Client: The target is the putative Ech hydrogenase component from Elusimicrobium minutum, possibly one domain of it. The binder is a nanobody. Here are the two chains.
Target sequence: MLKKNTDEELKELLEKDFDGMITDVTIKKLHRVYCMALGKDIYPITEILMNKLGFDYLCTITGVDCGDSIHALYHWGSKEGVLLTIEAVLPMDNLKLKSITPLIRGAVYYERELADLLGVEVEGLPEGNRYPLDEDFPKDQYPLRKNWDAAKYIKEHEKQEAEIKKLEGDNLCQK
Starting nanobody: QVQLVESGGGLVQPGRSLRLSCAASGYTISRSYVAWYRQAPGKQRELVASIFGEDFPLYADSVKGRFTISRDNGKNTVYLQMNSLKPEDTAVYYCNVPARDYWGQGTQVTVSS

Structure prediction before any mutation:
Amino acid sequence: MLKKNTDEELKELLEKDFDGMITDVTIKKLHRVYCMALGKDIYPITEILMNKLGFDYLCTITGVDCGDSIHALYHWGSKEGVLLTIEAVLPMDNLKLKSITPLIRGAVYYERELADLLGVEVEGLPEGNRYPLDEDFPKDQYPLRKNWDAAKYIKEHEKQEAEIKKLEGDNLCQK
Amino acid sequence: QVQLVESGGGLVQPGRSLRLSCAASGYTISRSYVAWYRQAPGKQRELVASIFGEDFPLYADSVKGRFTISRDNGKNTVYLQMNSLKPEDTAVYYCNVPARDYWGQGTQVTVSS
């Protein structure tokens, strides 16, 4: 069982040792620590987290459209069982992040989710297969944005399925 | 007890200015992420402006260039300077600290000729 002073020690470190890049440090409940940052600062924050505080487990990255900004929530686990959430603010007119995959390779799929679902430009993201959206999903649509038109997508997707079934029917007798 | 108290609303003619204040007590907002929301009758509450850290303001497109968010850490207060007011700016304006989910009770702004 982790000691209560572990959370307070982390809070003090977050407030003092990150060159002012972190704000709003809150102990939400035992072993659940929260803070906020700017998107541009995530890479240097991650360096300090991993190198100086020993966070080595990135649980996930969650993206949210907040209207004037997109927020990326980085959820980190520690060996002491502390969950640290860093909510990064990305201005809507500059939706850019520097990829943290040079520091932790496990970030790659989470960062692809930000790019595909919310349209965040992740600089230095390794190339690879599209994820989580199918390759035929429109590249100019972002399903987690508030302005996404799901009805239009569904109508277009139904047309594609019908065309595929027609082609498959023509080929079913090959055997 | 934490309180956020908005003030500075009122009735003004189009083209005029108002300055809203959000004073915090029981909580230090000097470096906090603070947001102004507004809610017009029959509409959903919408984000108007926010300020991160000491001086990183963000604005909704509808107010960019007309509204300025700022803070005075000595007074534990965040301001929204609203210039060139339009009838569509009519709403109740709320101050919010998202990290703690603190909300003020709101201040009415009415822009009418």
């Amino acid at each position: 069982m982790l000691k209560k002073n572990t959370d307070e020690e982390l809070k003090e470190l977050l407030e003092k040792d990150f060159d002012g890049m972190i704000t709003d440090v809150t102990i939400k409940k035992l072993h659940r620590v929260y803070c906020m940052a700017l998107g541009k600062d995530i890479y240097p924050i991650t360096e300090i987290l991993m190198n100086k505080l020993g966070f080595d487990y990135l649980c996930t990255i969650t993206g949210v459209d907040c209207g004037d900004s997109i927020h990326a929530l980085y959820h980190w686990g520690s060996k002491e069982g502390v969950l640290l959430t860093i909510e990064a603010v990305l201005p809507m007119d500059n939706l850019k992040l520097k990829s943290i995959t040079p520091l932790i390779r496990g970030a790659v799929y989470y960062e692809r989710e930000l790019a595909d679902l919310l349209g965040v430009e992740v600089e230095g993201l390794p190339e690879g297969n599209r994820y989580p959206l199918d390759e035929d999903f429109p590249k100019d649509q972002y399903p987690l944005r508030k302005n996404w038109d799901a009805a239009k997508y569904i109508k277009e997707h139904e047309k594609q399925e019908a065309e595929i079934k027609k082609l498959e029917g023509d080929n079913l007798c090959q055997k | 007890q934490v309180q956020l108290v908005e003030s500075g609303g009122g009735l003004v003619q189009p083209g005029r200015s108002l300055r809203l204040s959000c004073a915090a007590s029981g909580y230090t907002i000097s470096r906090s992420y603070v947001a102004w929301y507004r809610q017009a009758p029959g509409k959903q509450r919408e984000l108007v402006a926010s300020i991160f850290g000491e001086d990183f303001p963000l604005y909704a497109d509808s107010v960019k260039g007309r509204f300025t968010i700022s803070r005075d850490n000595g007074k534990n207060t965040v301001y929204l300077q609203m210039n060139s007011l339009k009838p569509e700016d009519t709403a109740v304006y709320y101050c919010n600290v998202p990290a703690r989910d603190y909300w003020g009770q709101g201040t009415q702004v009415t822009v009418s000729s």
How does the starting design sit?

Consultant: All of this, poses and outcomes alike, comes from computational prediction; no assay stands behind any of it. Numbering simply runs along each chain, not by an antibody scheme. In the starting model, the binder's CDR2 lies over a greasy strand surface: F52 covers target M36, A37, L38 and V89, F56 rests on L38 and P91, and L58 on D68 and P91. S50 hydrogen-bonds to D68. In CDR1, R31 bonds to the backbone of G20, S32 bonds to D24, and Y33 bonds to D24 through its own backbone while its ring rests on M36 and H71. In CDR3, A99 sits against D24 and Y34 with a backbone bond to K28, and R100 bonds to T26.

Client: Take Y33->R with A99->D. Y33 covers M36 and H71, and A99 lies against D24. What happens to predicted affinity?

Consultant: Predicted affinity falls sharply, so the parent stays. The model gives no interface clear enough to read for either new residue. One likely problem is D99, which would put a negative charge beside the target's own acidic D24. The pair is not separated, so R33 may share the blame.

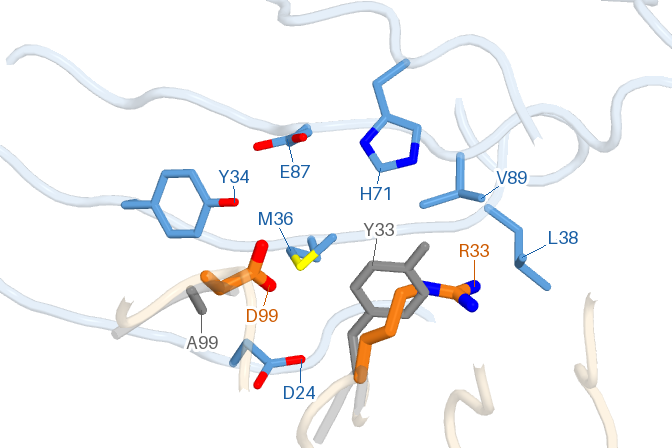
Close-up of Y33->R and A99->D laid onto the earlier design's pose, old side chains gray, new ones orange and target residues blue, including D24, M36 and H71. Dashes in these pictures mark polar contacts in a single prediction; some don't hold up in repeat predictions, and the text doesn't count them.

Client: Next, S32->T and L58->Y. S32 hydrogen-bonds to D24, and L58 rests on D68 and P91. Does the binder become less sticky toward the target?

Consultant: Yes, far less sticky by prediction, and the parent is kept. No trustworthy contacts remain to compare. Threonine keeps serine's hydroxyl, so lost polarity is an unlikely cause there; tyrosine's extra size and polar group may suit the spot by P91 poorly.

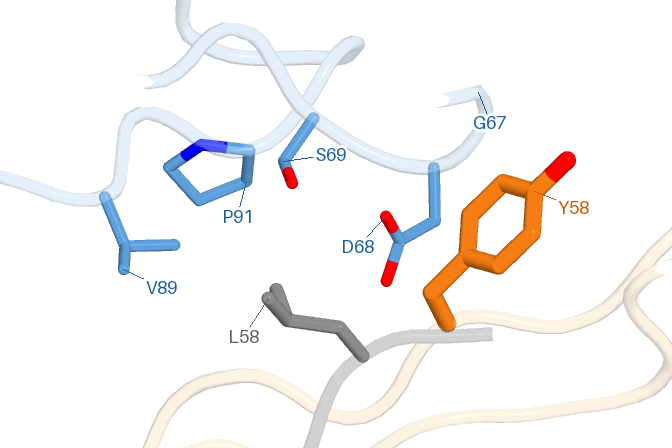
Close-up of L58->Y, with target residues D68, V89 and P91 among those drawn.

Client: What about E54->D, F56->L and R100->H together? E54 has no steady contact, F56 covers L38 and P91, and R100 bonds to and rests on T26. Does this disrupt the association?

Consultant: Yes, the model expects a weaker association, though not a collapse. The parent is unchanged. H100 keeps both contacts with T26, while L56 keeps P91 but loses L38. Around D68, L47 and S50 let go, and Y59 and K64 take hold instead. That reshuffling may be the cost, but the contacts can't assign it to one edit.

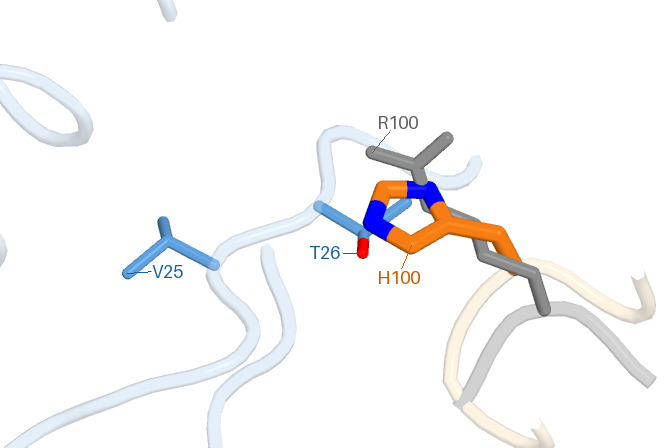
Close-up of R100->H beside target residues V25 and T26.

Client: Now S32->P, Y33->R and F52->I. S32 bonds to D24, Y33 bonds there through its backbone and covers M36 and H71, and F52 spans M36, A37, L38 and V89. Would ordering this mutant give me a better binder?

Consultant: No, a much worse one is predicted, so the parent carries on. The interface can't be read with any confidence. Isoleucine is smaller than phenylalanine and lacks its flat ring, so it probably covers that greasy patch less well. All three edits arrive together, so this is only a partial account.

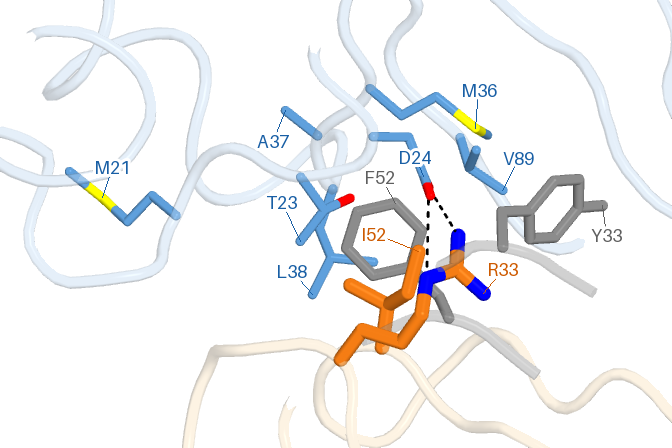
Close-up of F52->I and Y33->R, with target residues D24, M36, L38 and V89 among those drawn.

Client: And Y33->L, F52->Y and F56->S? The old side chains are the same Y33 and F52, plus F56 on L38 and P91. How does predicted affinity change?

Consultant: It drops heavily, and the parent remains. Again the model settles on no dependable interface. S56 would put a small polar group where a large greasy one met L38 and P91, a plausible loss, though the other two edits could matter as much.

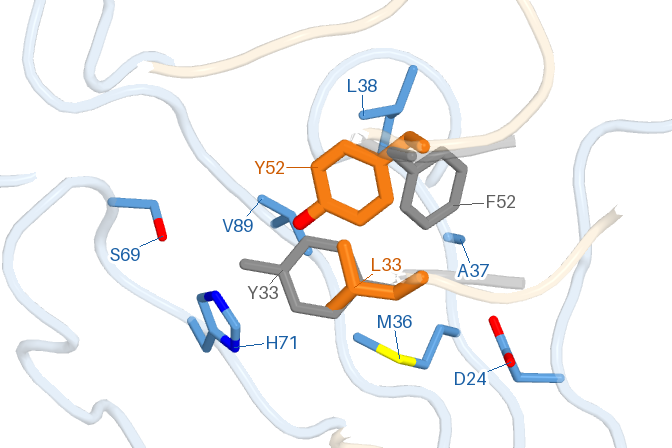
Close-up of F52->Y and Y33->L laid onto the earlier design's pose, with target residues M36, L38, H71 and V89 among those drawn.

Client: Consider G53->S and E54->N, neighbors in CDR2. Neither old residue makes a steady contact. Is the binder less sticky with them?

Consultant: No, it is predicted to be stickier, and this mutant becomes the parent. S53 now rests on T23, and N54 lightly meets L38. There are losses too: S32's bond to D24 and F56's contact with L38. Uncharged N54 may sit more easily near greasy L38 than a charged glutamate, but the two edits are not separated.

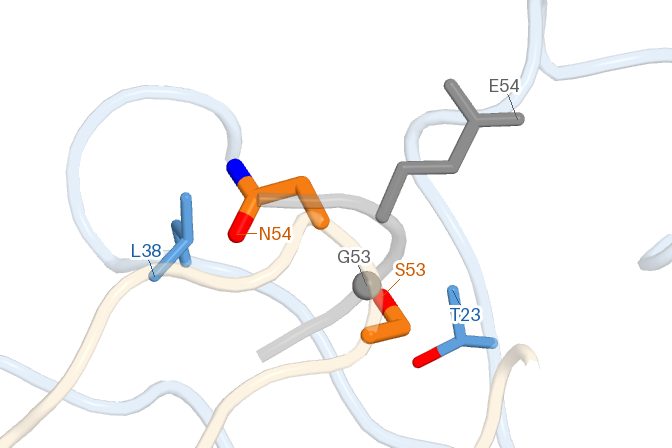
Close-up of G53->S and E54->N beside target residues T23 and L38.

Client: From that parent, take Y33->L, S53->Q and L58->R. Y33 holds D24 by its backbone and covers M36, S53 rests on T23, and L58 touches D68, V89 and P91. Is the association disrupted?

Consultant: Yes, severely, according to the prediction. The parent stands. None of the new residues has a placement worth trusting. Arginine could in principle attract D68, but its charge would also sit by greasy V89 and P91, which may cost more than it brings.

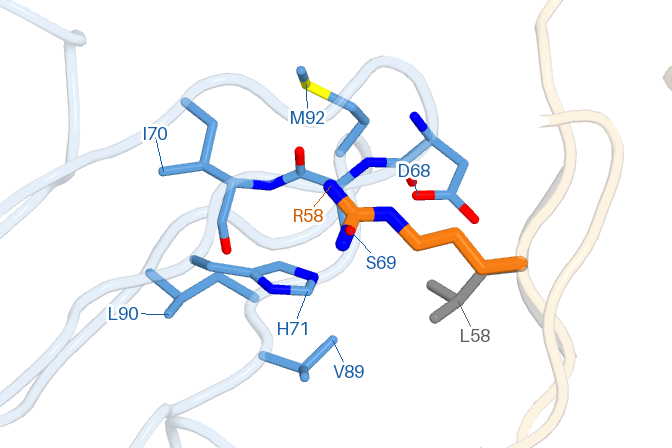
Close-up of L58->R laid onto the earlier design's pose, with target residues D68, V89 and L90 among those drawn.

Client: Then S50->T, F56->I and Y59->L. S50 bonds to D68, F56 rests on P91, and Y59 only grazes D68. Is that a better binder to order?

Consultant: No, a far worse one by prediction, and the parent is retained. With no clear pose, the contacts explain little. Threonine still offers a hydroxyl, so its added bulk beside D68 is one possible strain; the changes at 56 and 59 can't be ruled out.

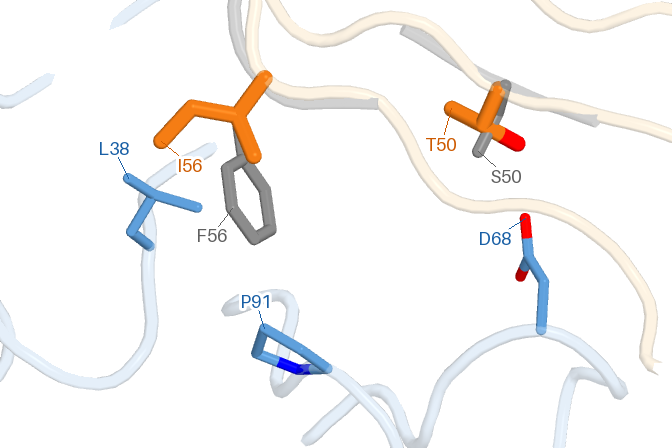
Close-up of F56->I and S50->T laid onto the earlier design's pose, with target residues L38, D68 and P91.

Client: What does Y33->S with R100->H do to predicted affinity? Y33 has its backbone bond to D24 and its ring on M36; R100 rests on T26.

Consultant: Predicted affinity falls steeply, leaving the parent in place. The model loses a definite interface, so the contacts don't show why. Nothing here tells us whether one edit or the combination is at fault.

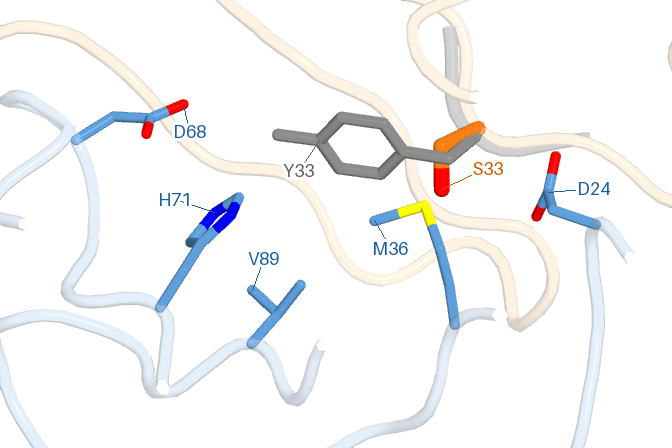
Close-up of Y33->S laid onto the earlier design's pose, with target residues D24, M36, H71 and V89 among those drawn.

Client: Next come F52->Y, L58->Y and R100->K. F52 covers M36, A37, L38 and V89, L58 covers D68, V89 and P91, and R100 rests on T26. Less sticky?

Consultant: Yes, much less sticky in the prediction; the parent holds. No reliable contacts emerge. Lysine keeps arginine's positive charge, so lost charge isn't the answer. The two tyrosines each bring a polar hydroxyl to a mostly greasy surface, a likelier burden.

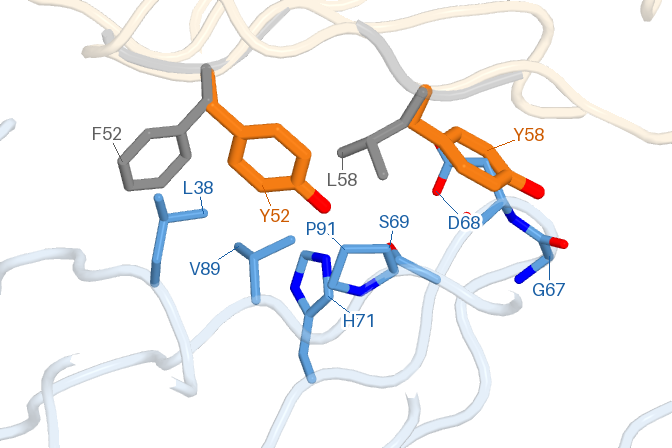
Close-up of F52->Y and L58->Y laid onto the earlier design's pose, with target residues L38, D68, V89 and P91 among those drawn.

Client: How about S53->G, which restores the original glycine, with P98->H? S53 rests on T23, and P98 just brushes K28. Does the pair disrupt the association?

Consultant: No, the association is predicted to strengthen, and this mutant is the new parent. G53 gives up steady contact, but H98 rests on M36 and hydrogen-bonds to E87. R31 regains its bond to the backbone of G20 and meets T23, and Y33 bonds to H71. A polar histidine suits acidic E87, which may account for much of the gain, though G53 came along with it.

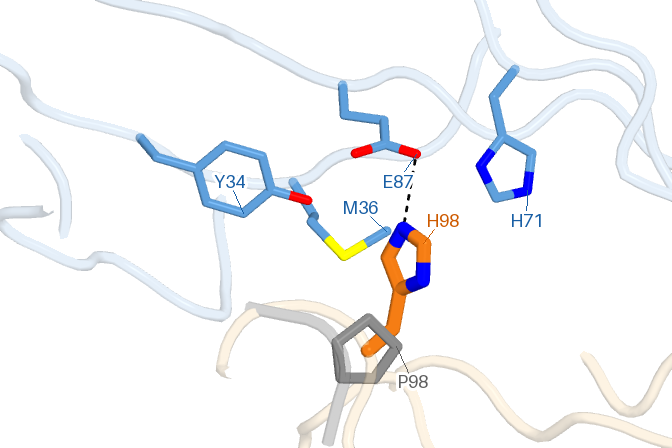
Close-up of P98->H beside target residues Y34, M36, H71 and E87.

Client: On this parent, S30->T and R100->H. S30 has no steady contact, and R100 rests on T26. Would I be ordering a better binder?

Consultant: No, a worse one is predicted, so the parent doesn't change. Yet H100 now bonds to T26 as well as resting on it, T30 still has no steady contact, and Y27 gains a bond to D24. Those contacts look favorable, so they don't explain the decline.

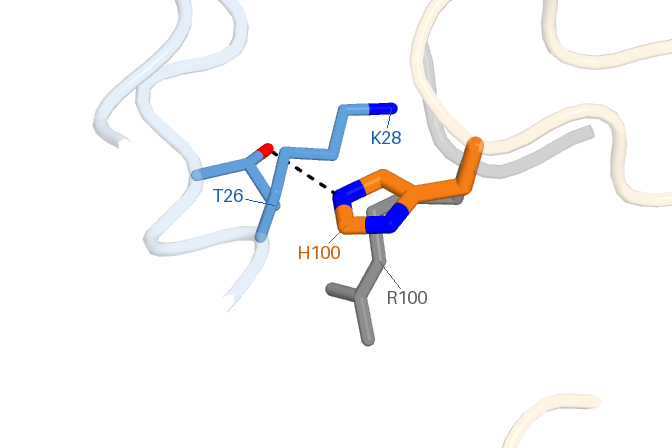
Close-up of R100->H beside target residues T26 and K28.

Client: Then V34->I, F56->L and R100->H. V34 makes no steady contact, F56 covers L38, and R100 rests on T26. Where does predicted affinity go?

Consultant: It rises, and this mutant takes over as parent. H100 bonds to T26 and Y27 to D24, just as in the previous mutant, so those bonds alone can't explain the gain. I34 doesn't steadily touch the target, and L56 only skims L38 and P91. The benefit may depend on the combination; the contacts don't settle it.

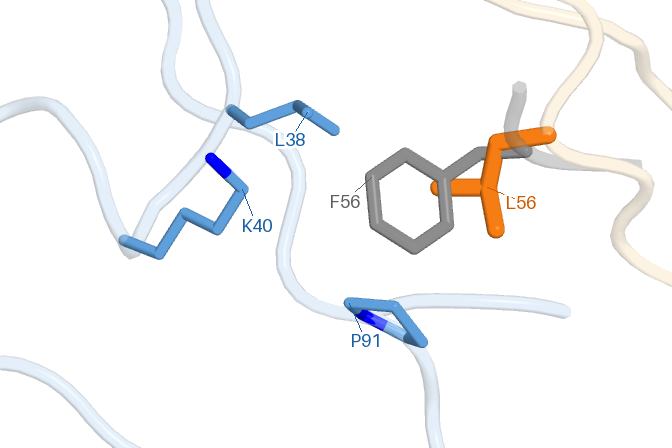
Close-up of F56->L, with target residues L38, K40 and P91.

Client: Now S30->T, Y33->S and D101->N. Y33 bonds to D24 by its backbone and to H71, and covers M36, H71 and V89. S30 and D101 have no steady contact. Is the mutant less sticky?

Consultant: No, stickier by prediction, and it becomes the parent. S33 keeps the backbone bond to D24, adds a side-chain bond to it, and still touches M36. R31 gains a backbone-to-backbone bond with D24, Y37 rests on K175, N101 grazes K175, and N54 settles on L38. Bonds from Y27 and S32 to D24 disappear. Small, polar S33 seems to suit D24 here, though the edits aren't separated and the same serine came with a steep fall earlier, alongside R100->H on another parent.

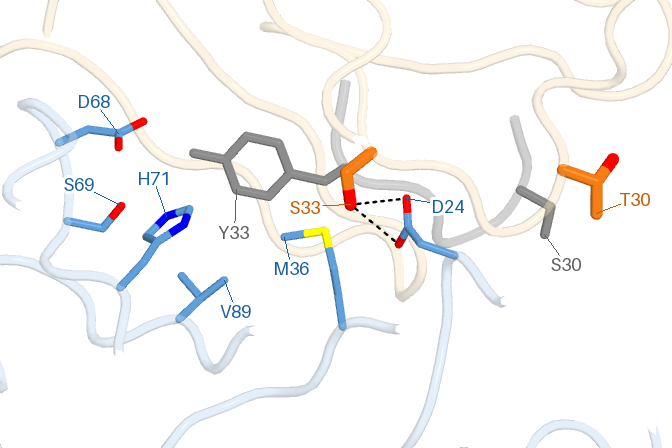
Close-up of Y33->S and S30->T, with target residues D24, M36, H71 and V89 among those drawn.

Client: What of S32->A, F52->W and G53->I? S32 grazes D24, F52 covers M36 and V89, and G53 lightly meets T23 and D24. Is the association disrupted?

Consultant: Yes, badly, in the model's estimate, so the parent stays. Here the pose is readable. W52 covers M36, H71 and V89, and I53 spreads over T23, M36, A37, L38 and V89. But R31 loses its bonds to I22 and D24, and Y37 leaves K175. The added bulk may buy greasy contact at the expense of polar anchoring.

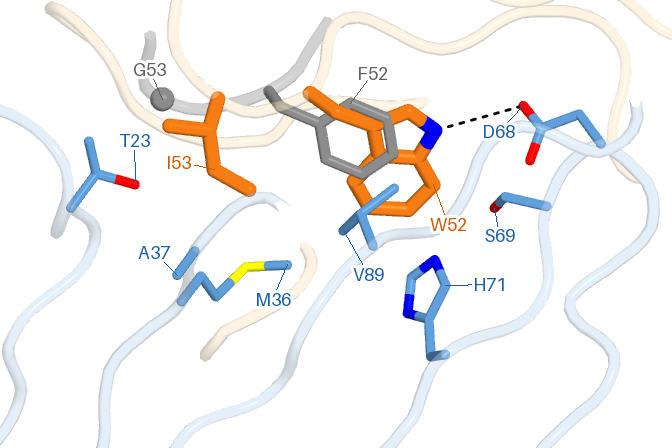
Close-up of F52->W and G53->I, with target residues T23, M36, H71 and V89 among those drawn.

Client: And S50->R with L58->P? S50 bonds to D68, and L58 rests on D68 and P91. Better to order?

Consultant: No, a far worse binder is predicted, and the parent is kept. R50 does form a salt bridge with D68, but the whole pose shifts. P58 only brushes D93, R31 loses G20, S33's side chain loses D24, and Y37 leaves K175. The new charge pair apparently doesn't repay the contacts lost elsewhere.

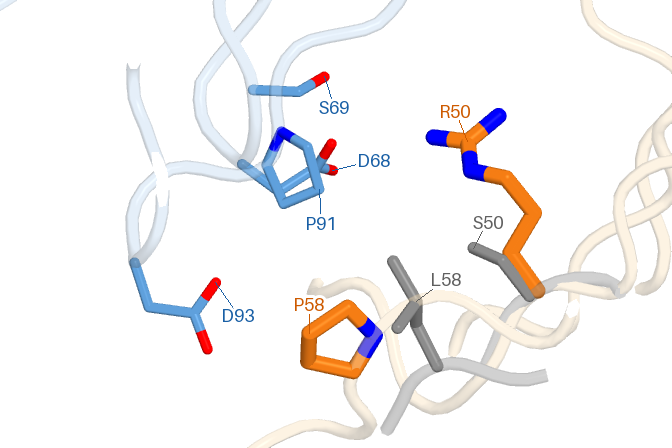
Close-up of L58->P and S50->R with the old binder laid onto the new pose, showing target residues D68, S69, P91 and D93.

Client: Try F52->M, N54->D and L58->V. F52 covers M36 and V89, N54 rests on L38, and L58 on D68 and P91. What becomes of predicted affinity?

Consultant: It plunges, and the parent survives. No believable interface comes back. M52 lacks the aromatic ring, V58 is smaller than leucine, and D54 returns a negative charge near greasy L38. Any of these could hurt; the prediction doesn't say which does.

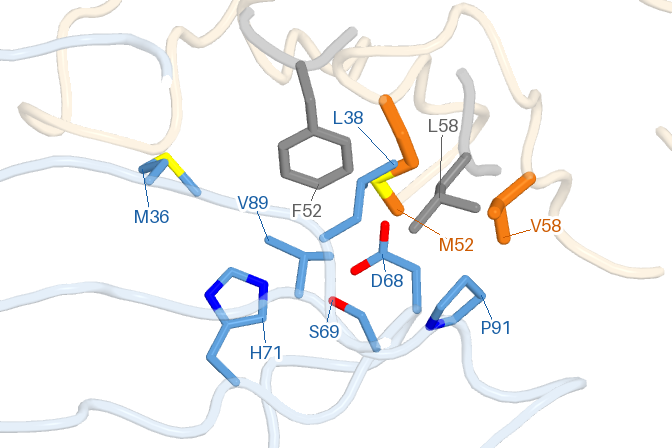
Close-up of F52->M and L58->V, with target residues M36, L38, V89 and P91 among those drawn.

Client: And F52->I with L58->K, where the old pair covers M36 and V89, and D68 and P91? Less sticky?

Consultant: Yes, drastically less sticky by prediction, so the parent is untouched. The contacts can't be read. I52 again gives up the ring, and K58 puts a charge beside P91 that nearby D68 evidently doesn't redeem, if that edit is the one at fault.

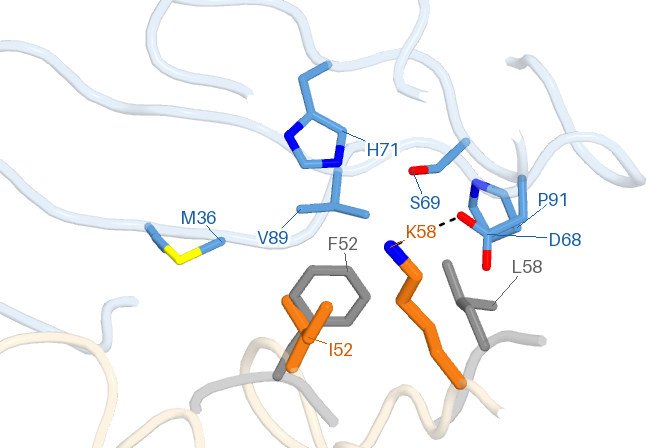
Close-up of F52->I and L58->K, with target residues M36, D68, V89 and P91 among those drawn.

Client: So which design is best overall?

Consultant: The mutant that brought in S30->T, Y33->S and D101->N, on top of the earlier E54->N, P98->H, V34->I, F56->L and R100->H. It is predicted to bind far better than the starting design, with a confident interface.
Best design: QVQLVESGGGLVQPGRSLRLSCAASGYTITRSSIAWYRQAPGKQRELVASIFGNDLPLYADSVKGRFTISRDNGKNTVYLQMNSLKPEDTAVYYCNVHAHNYWGQGTQVTVSS

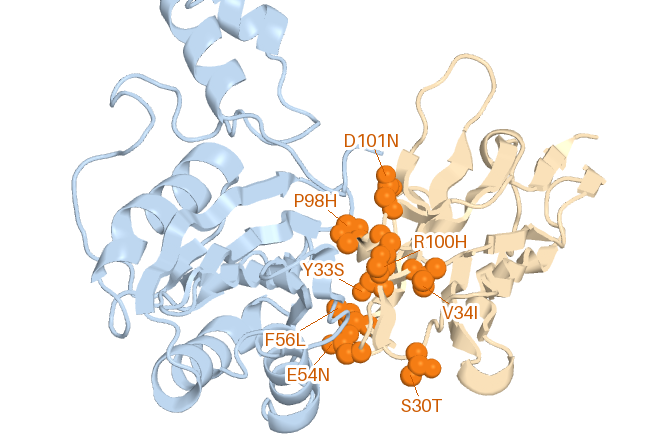
The whole final complex, target pale blue and binder pale orange, with the side chains that differ from the start as orange spheres.

Client: What does this target want from a binder?

Consultant: The predictions favor a greasy center ringed by polar anchors. At 52, keep phenylalanine over M36 and V89: tyrosine, isoleucine, tryptophan and methionine all came with steep predicted losses. At 58, keep leucine against D68 and P91; tyrosine, valine, proline, arginine and lysine fared equally badly. Those edits always had companions, so the pattern is stronger than any single case.

Around that center, keep a small serine at 50 for D68, since neither threonine nor arginine was tolerated in its mutants. R31 and S33 hold the G20 to D24 loop, but serine at 33 depends on its surroundings. H98 reaches E87 and K175, where a polar, partly aromatic side chain fits. N96, Y37 and W103 also meet K175. Keep A99 small beside Y34 and K28, and avoid an acid there, close to D24.

At 54, neutral asparagine on L38 looks safer than an acid. At 53, stay small: glycine and serine both appear in improved designs, glutamine and isoleucine only in failures. Leucine at 56 and histidine at 100 are context-dependent, each found in both better and worse mutants. Above all, be wary of adding bulk or charge for one extra contact if it may shift the rest of the interface.